# Fitting an Antibody to a TrmB Domain Protein

How does an antibody grip a surface where charged side chains, exposed backbone and small nonpolar patches lie side by side? Each polar group it buries loses water and needs a new partner, while each nonpolar patch needs a close fit. That is the problem at this site on a transcription regulator TrmB N-terminal domain-containing protein.

Target sequence: MKGKRIHVADTLISLGLGRPVARTLAYLNTVYEATSYELGTVTGLPQPEVSIVMRQLKEHDWINEREEKKQGKGRPYKIYTLKVGFKDIITQLENQQRNAVEEVQARIKRLKELGK

Starting antibody Fv: VH: EVKLHQSGAELVNPGASVKISCKAPGYPSKRLIIEWVKQRPGHGLEWIGEINIYEGDTNYNEKFKDKATFTADTSSNTAYMQLSSLTSDDSAVYYCAKDLARYWGQGTTVTVSS VL: DIELTQSPSSMYASLGERVTITCKASQDIDGALNWFQQKPGKSPKTLIYHYNLLEDGVPSRFSGSGSGQDYSLIISSLEFEDMGIYYCLQTDYDTYTFGGGTKLELK

Structure prediction before any mutation:
């Protein structure tokens, strides 16, 4: 069996995450922290796309972001960590899927009643 | 700089067990995986397996699944590896590592007396 | 398990020489390849992680390259302190595996 990272990414994709987001999150599941440069290298994404992915993850409230400066070295760089446990992320996605199905079923039931 | 600190050297009898600790630095991340590696002269380096300290998940190299047992103490960011039924083949330096083996501890020498 | 074939197993090189050490994986490992140095009696010291990312505090004369199955560690200008044993390590599969090592000695 190939590594846990591939299983994590595949599961996330099956739960509705886009592939770039799923791959990034799967890597964050293997490391304590990661820079945006590191994430771009590991995922094969250009830095602008990494920024988009990280904004989406931050909107889910799943990651923390901080900045660090190297001594005398140009602009600060961003460092990311998982804010929540990975099992909690999967549970949140499962709940979102369940709620979406229930809402669709409720609309269909209401439509059937209205059409009668 | 990231430092992993391991417990000290062990001299043990055949058939006994030994427990090695690996303390990681504390930082607010929900992802802390400690990996274990065995090194013997003439046998190279061998990955034993890993434990996620905060979630408790383990993954063992099949070769070591009946030899090694991983546990953790989340409050102290400390991982443990217990080696059981020790033989001379278990005499080695054992390393802990983290972040896909990017950071390494100082090593723990285990010597099983003949 | 993934086999890593590291070449050469040992070599001599002169100060200032460009040194290249290679690591070939039995399957595609998608860049999940580290290079580390080990001196006698010391723990491993990571030089390169994820095939080309230079570890903090490692001199810029070290670099990594490769893709798929084929990876290289490059020392652009050998210095005295670079003597030791160099290893590659793959982390793409469930069971991590290590190269056999390259002993680098000064001529």
């Amino acid at each position: 069996m190939k590594g846990k990272r591939i299983h994590v990414a595949d599961t996330l994709i099956s739960l509705g995450l886009g592939r770039p987001v799923a791959r990034t999150l799967a890597y964050l599941n293997t490391v304590y922290e990661a820079t945006s440069y590191e994430l771009g290298t590991v995922t094969g994404l250009p830095q602008p796309e990494v920024s988009i992915v990280m904004r989406q993850l931050k909107e889910h409230d799943w990651i923390n972001e901080r900045e660090e400066k190297k001594q005398g070295k140009g602009r600060p760089y961003k460092i990311y960590t998982l804010k929540v446990g990975f099992k909690d992320i999967i549970t949140q996605l499962e709940n979102q899927q369940r709620n979406a199905v229930e809402e669709v079923q409720a609309r269909i039931k209401r439509l059937k009643e209205l059409g009668k | 700089e990231v430092k992993l600190h391991q417990s000290g050297a062990e001299l043990v009898n055949p058939g006994a067990s030994v427990k090695i600790s690996c303390k990681a630095p504390g930082y607010p991340s929900k992802r802390l995986i400690i990996e274990w590696v065995k090194q013997r002269p003439g046998h190279g380096l061998e990955w034993i397996g890993e434990i996620n300290i905060y979630e408790g998940d383990t993954n063992y190299n099949e070769k070591f699944k009946d030899k090694a047992t991983f546990t953790a103490d989340t409050s102290s960011n400390t991982a443990y590896m217990q080696l059981s039924s020790l033989t001379s083949d278990d005499s080695a330096v054992y390393y802990c590592a983290k972040d896909l083996a990017r950071y390494w501890g100082q090593g723990t020498t285990v010597t099983v007396s003949s | 398990d993934i086999e890593l074939t590291q070449s050469p197993s040992s070599m001599y090189a002169s100060l200032g020489e460009r040194v290249t050490i290679t690591c070939k994986a039995s399957q595609d490992i998608d860049g999940a390849l580290n290079w580390f140095q080990q001196k006698p009696g010391k723990s491993p010291k990571t030089l390169i992680y994820h095939y080309n990312l230079l570890e903090d505090g490692v001199p810029s004369r070290f670099s990594g390259s490769g893709s798929g199955q084929d990876y290289s560690l490059i020392i652009s200008s050998l210095e005295f302190e670079d003597m030791g044993i160099y290893y590659c390590l793959q982390t793409d599969y469930d069971t991590y595996t290590f190269g056999g090592g390259t002993k680098l000695e000064l001529k």

Every structure here is computed, and every binding outcome is inferred from those models rather than measured. Residues are numbered sequentially along each chain, not by an antibody convention. Each variant is built on, and compared with, the current lead, the best design so far.

## 1. Heavy D57→S and light Y49→P

What happens with serine at heavy 57, in CDR-H2, and proline at light 49, in the framework? Predicted affinity is lower, so the starting design remains the current lead. Heavy D57 forms a salt bridge with target K87, and light Y49 rests against target E38. Neither replacement holds a steady contact, and CDR-H1 also loses hydrogen bonds. Either substitution could be responsible.

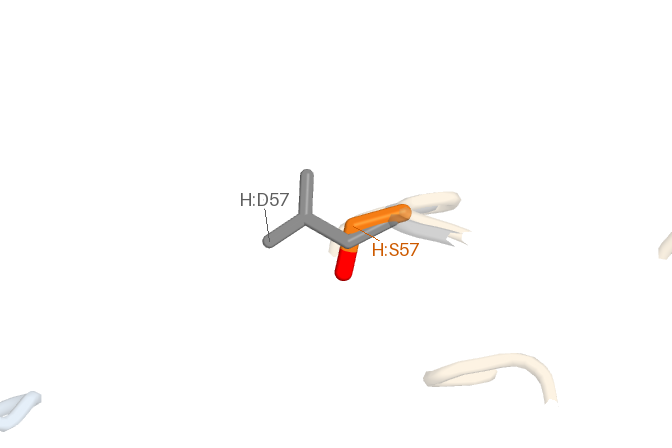
Heavy D57→S, with the old binder laid onto the new pose, shows the old side chain in gray and the new in orange; target residues, blue in close-ups, are too distant to draw. Each close-up shows one of several predicted models, with close polar atoms joined by dashes; the text follows the consensus of the predictions, so the two can differ.

## 2. Heavy I33→L and L100→F

How do reshaped nonpolar side chains fare in CDR-H1 and CDR-H3? The pair lowers predicted affinity and is dropped. Heavy 33 still meets target T30, and heavy F100 adds target Y27 to leucine's contacts with T30 and V31. However, heavy Y27 and S29 lose their hydrogen bonds to target Y32, suggesting that the new shapes displace CDR-H1.

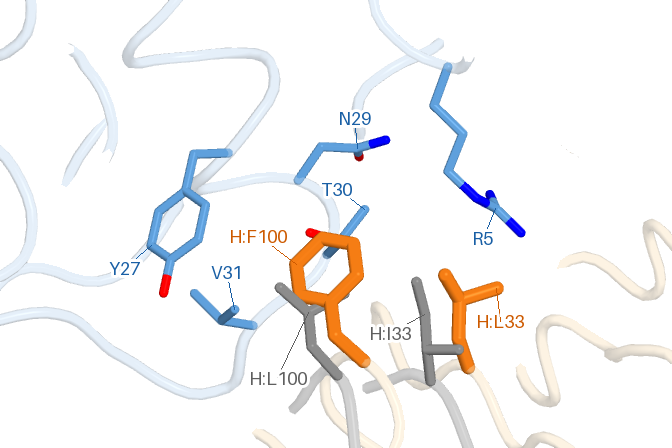
Heavy I33→L and L100→F beside target Y27, T30 and V31.

## 3. Light A32→D and L53→N

Suppose CDR-L1 and CDR-L2 each become more polar: what follows? Predicted affinity falls, and the current lead stays. Light D32 turns a glancing contact with target R5 into a salt bridge. Light N53 hydrogen-bonds to target T41 but gives up leucine's packing against Y37 and E38. The new polar bonds may not repay that loss.

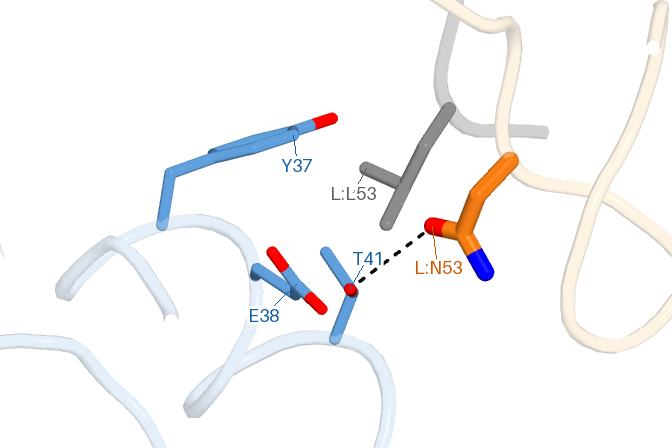
Light L53→N with target Y37, E38 and T41.

## 4. Heavy Y27→F and S29→Q

What if CDR-H1 loses a ring hydroxyl and trades serine for glutamine? Predicted affinity is about the same, and neither substitution is kept. Heavy F27 lacks tyrosine's steady contacts with target Y32 and R66. Heavy Q29 still touches target Y32, without serine's hydrogen bond to its backbone. The contacts do not explain why these losses cost so little.

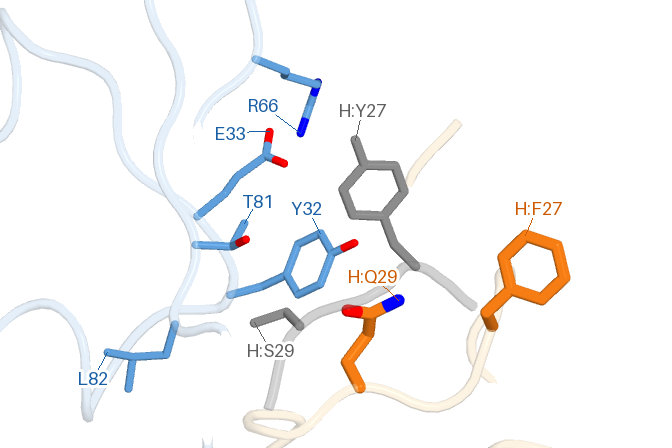
Heavy Y27→F and S29→Q near target Y32, R66 and T81.

## 5. Heavy P28→D

What does aspartate do in place of this CDR-H1 proline? Predicted affinity is higher, and the variant becomes the current lead. Proline only grazes target Y32, whereas aspartate packs against it and hydrogen-bonds to it through its own backbone. Removing proline frees a backbone NH and relaxes the loop, which may explain the gain, although heavy Y27 and S29 lose bonds to that same tyrosine.

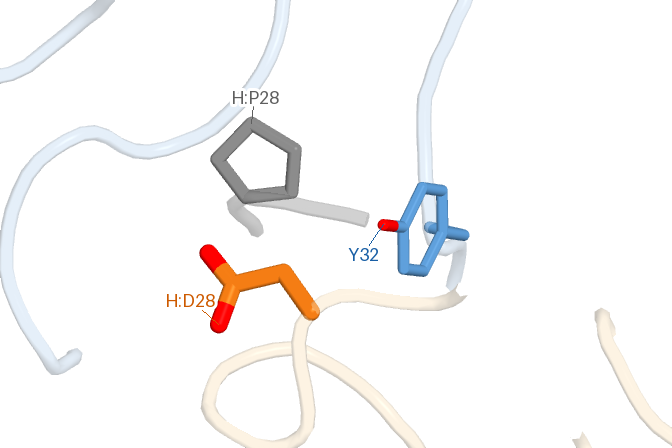
Heavy P28→D next to target Y32.

## 6. Light Y49→T

How does threonine compare with this framework tyrosine? It gives lower predicted affinity, so tyrosine stays. The ring lies against target E38, while threonine makes no steady contact. Heavy R102 gains a salt bridge to that glutamate, apparently without compensating. As with proline earlier, the shorter residue probably lacks the necessary reach.

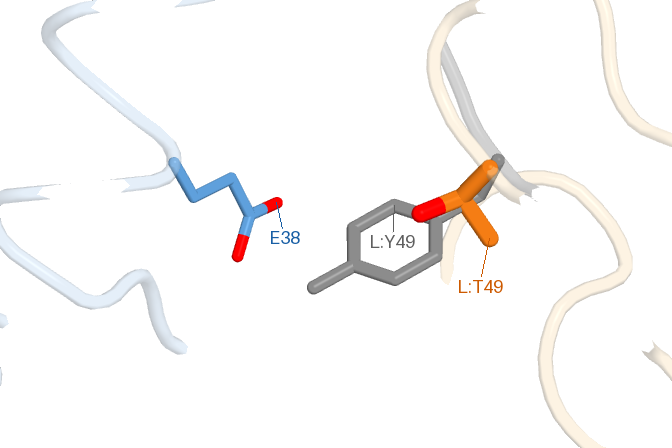
Light Y49→T beside target E38.

## 7. Light D56→E

Does the length of this CDR-L2 acid matter? Predicted affinity hardly moves, and aspartate remains. Both acids form a salt bridge with target K70, and glutamate adds some packing. A flexible lysine can plausibly meet the charge at either distance.

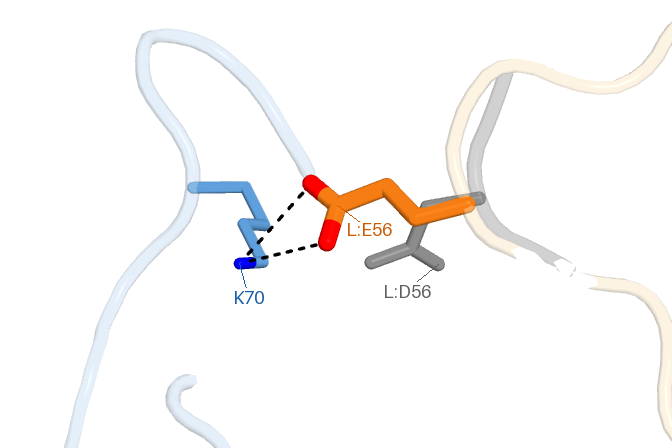
Light D56→E with target K70.

## 8. Heavy K30→A and light N52→I

What comes of alanine in CDR-H1 together with isoleucine in CDR-L2? Predicted affinity rises, and both enter the current lead. Heavy K30 has no steady contact by this stage, but alanine packs against target L82 and V84 and makes a backbone-to-backbone hydrogen bond with L82. Heavy D28 also gains a salt bridge to target R66.

Light 52 only brushes target T41 before and after. The contacts thus point toward alanine letting the loop settle closer, though neither substitution is tested alone.

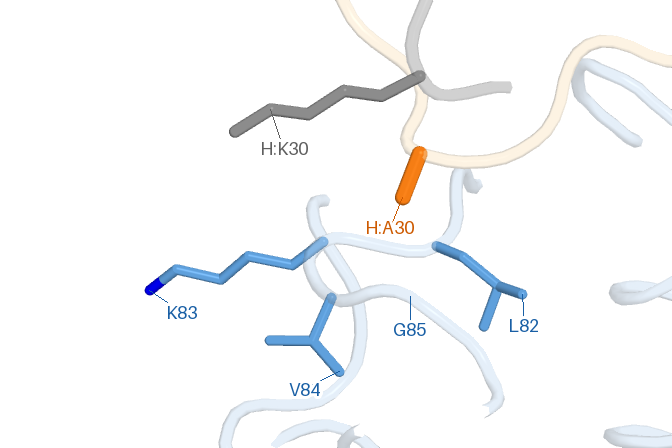
Heavy K30→A alongside target L82, K83, V84 and G85.

## 9. Heavy L100→Q and light H50→Y

And glutamine in CDR-H3, paired with tyrosine in CDR-L2? Predicted affinity is far lower, and both are discarded. Heavy Q100 hydrogen-bonds to target T30 but loses leucine's contact with V31. Light Y50 keeps histidine's packing against target T41 and V42 and adds a hydrogen bond to R5. An amide on a nonpolar patch may be costly, as may the larger ring.

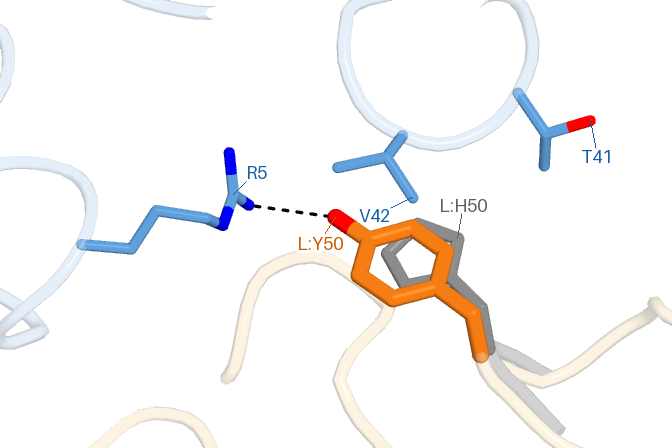
Light H50→Y among target R5, T41 and V42.

## 10. Heavy G26→L and S29→Y

How does CDR-H1 respond to larger side chains? Predicted affinity drops, leaving the current lead in place. Heavy G26 skims target Y32, while leucine finds no steady partner. Heavy Y29 preserves serine's contacts with target Y32 and T81, but heavy Y27 and D28 lose their hydrogen bonds to target Y32. Added bulk, or the loss of glycine's flexibility, may distort the loop.

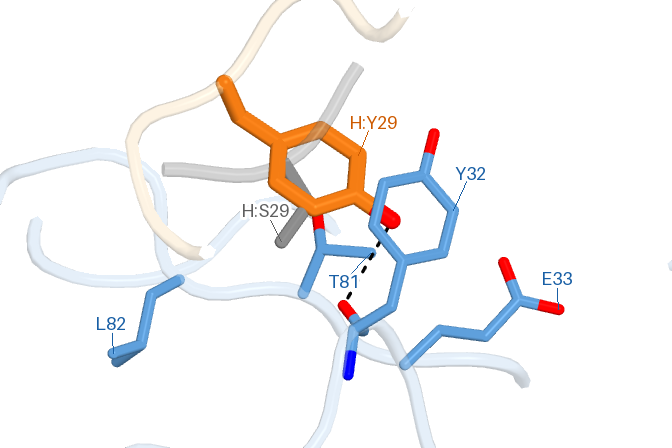
Heavy S29→Y near target Y32, E33, T81 and L82.

## 11. Heavy D99→R

What does reversing a CDR-H3 charge do? Predicted affinity is much lower, so aspartate is retained. It packs against target V31 and Y32 and hydrogen-bonds to the Y32 backbone. Arginine still touches target Y32 but bonds instead to the E33 backbone and forms a salt bridge with E38. Heavy Y27 and D28 lose their bonds to target Y32 too, so the new bridge seems a poor exchange for that network.

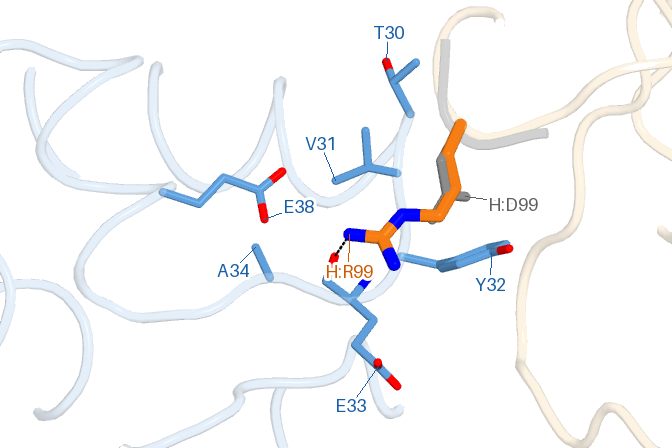
Heavy D99→R with target V31, Y32, E33 and E38.

## 12. Heavy R31→Q and light D92→F

What if CDR-H1 and CDR-L3 each give up a charge? The result is higher predicted affinity, and both substitutions carry forward. Heavy Q31 preserves arginine's hydrogen bonds to target N29, though not its packing against L82. Light F92 trades salt bridges with target K2 and R5 for packing against G3 and I6, and its backbone bond moves from target G3 to K4.

Covering nonpolar surface may be worth more than salt bridges that compete with water, but the two substitutions' effects cannot be separated.

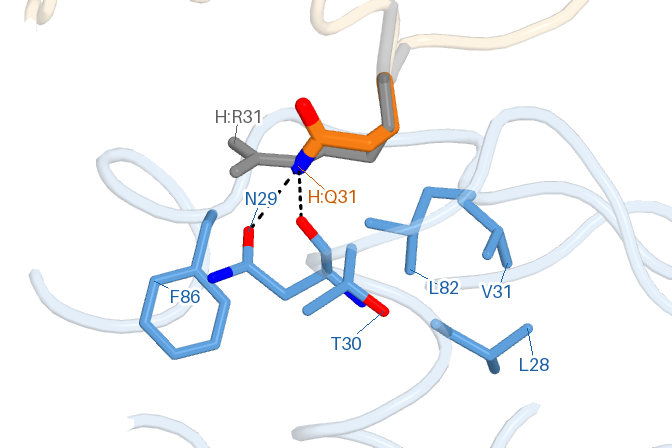
Heavy R31→Q beside target L28, N29, T30 and L82.

## 13. Light Y93→I

How does a branched side chain compare with this CDR-L3 ring? Predicted affinity is essentially unchanged, and tyrosine stays. The ring covers target M1, K2 and G3, whereas isoleucine reaches only M1. Neighbors may compensate, as light Q27 bonds to the target M1 backbone and light F92 picks up target K2.

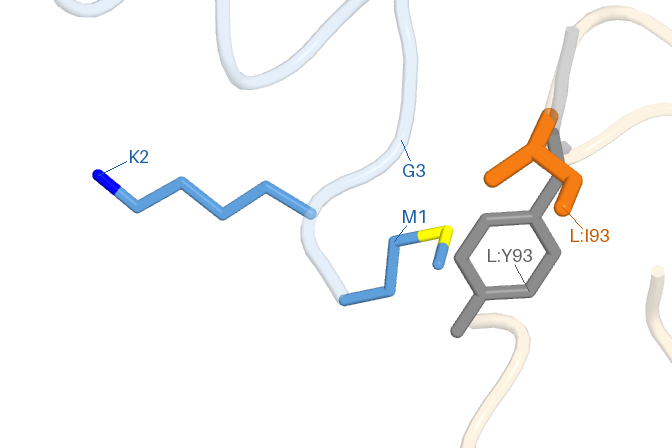
Light Y93→I with target M1, K2 and G3.

## 14. Heavy D99→S and light F92→R

What about serine in CDR-H3 with arginine in CDR-L3? This variant has lower predicted affinity and is set aside. Heavy S99 keeps the bond to the target Y32 backbone and the contact with V31, but stops packing against Y32. Light R92 still touches target I6, yet loses the G3 contact and K4 backbone bond. Either loss could matter, as could placing a positive charge beside the target's basic N-terminus.

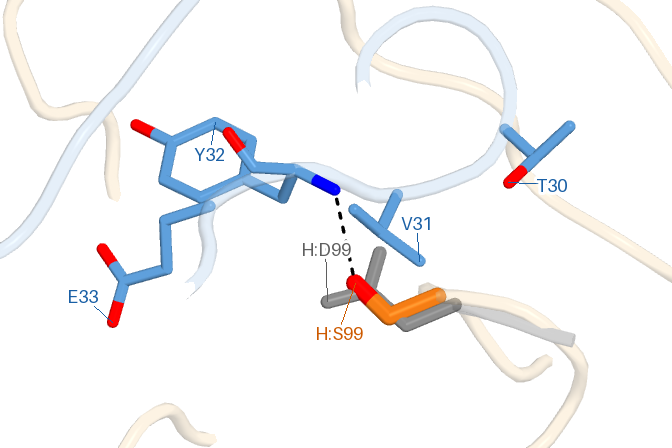
Heavy D99→S near target T30, V31, Y32 and E33.

## 15. Heavy E55→D

What happens when this CDR-H2 acid is shortened? Predicted affinity holds roughly level, and the current lead stands. Glutamate hydrogen-bonds to the backbone of target F86 and K87, while aspartate retains only packing against K87. The contacts leave this tolerance unexplained.

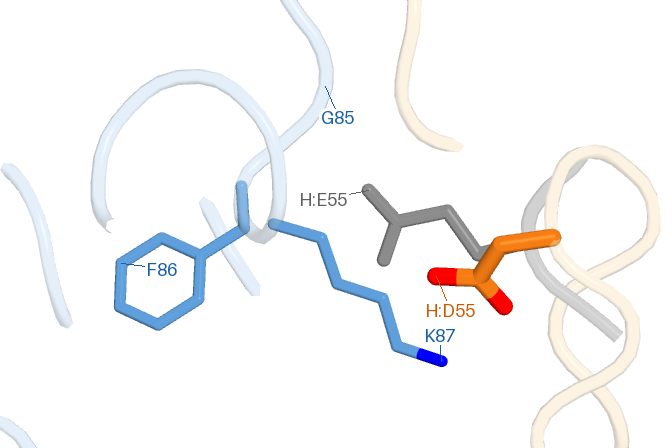
Heavy E55→D beside target G85, F86 and K87.

## What does this target want?

The best design overall is variant 12, carrying heavy P28→D, K30→A and R31→Q with light N52→I and D92→F. Its predicted affinity is far higher than the starting design's, and its interface is modelled with confidence.

Final sequence: VH: EVKLHQSGAELVNPGASVKISCKAPGYDSAQLIIEWVKQRPGHGLEWIGEINIYEGDTNYNEKFKDKATFTADTSSNTAYMQLSSLTSDDSAVYYCAKDLARYWGQGTTVTVSS VL: DIELTQSPSSMYASLGERVTITCKASQDIDGALNWFQQKPGKSPKTLIYHYILLEDGVPSRFSGSGSGQDYSLIISSLEFEDMGIYYCLQTFYDTYTFGGGTKLELK

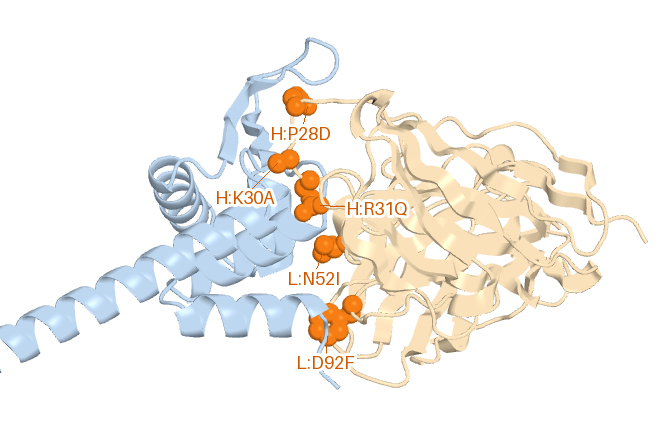
The final complex shows the target in pale blue and the binder in pale orange, with side chains that differ from the start as orange spheres.

The predictions favor a CDR-H1 that lies close along target Y32 and T81 to V84. That means aspartate rather than proline at heavy 28 and, judging from paired substitutions, small residues at heavy 26 and 30 and a hydrogen-bonding partner for target N29 at heavy 31. In CDR-H3, they favor aspartate at heavy 99 against target Y32, and leucine at heavy 100 over target T30 and V31.

Around this center, the models prefer tyrosine at light 49 and leucine at light 53 along the target helix bearing E38, with phenylalanine at light 92 near target G3 and I6. Acids at heavy 57 and light 56 meet target lysines. Heavy 55 and light 56 accept either acid, and light 93 tolerates isoleucine.

The predictions argue against arginine at heavy 99, a short residue at light 49, and combinations that trade nonpolar packing for polar bonds or add bulk at the expense of the hydrogen bonds around target Y32.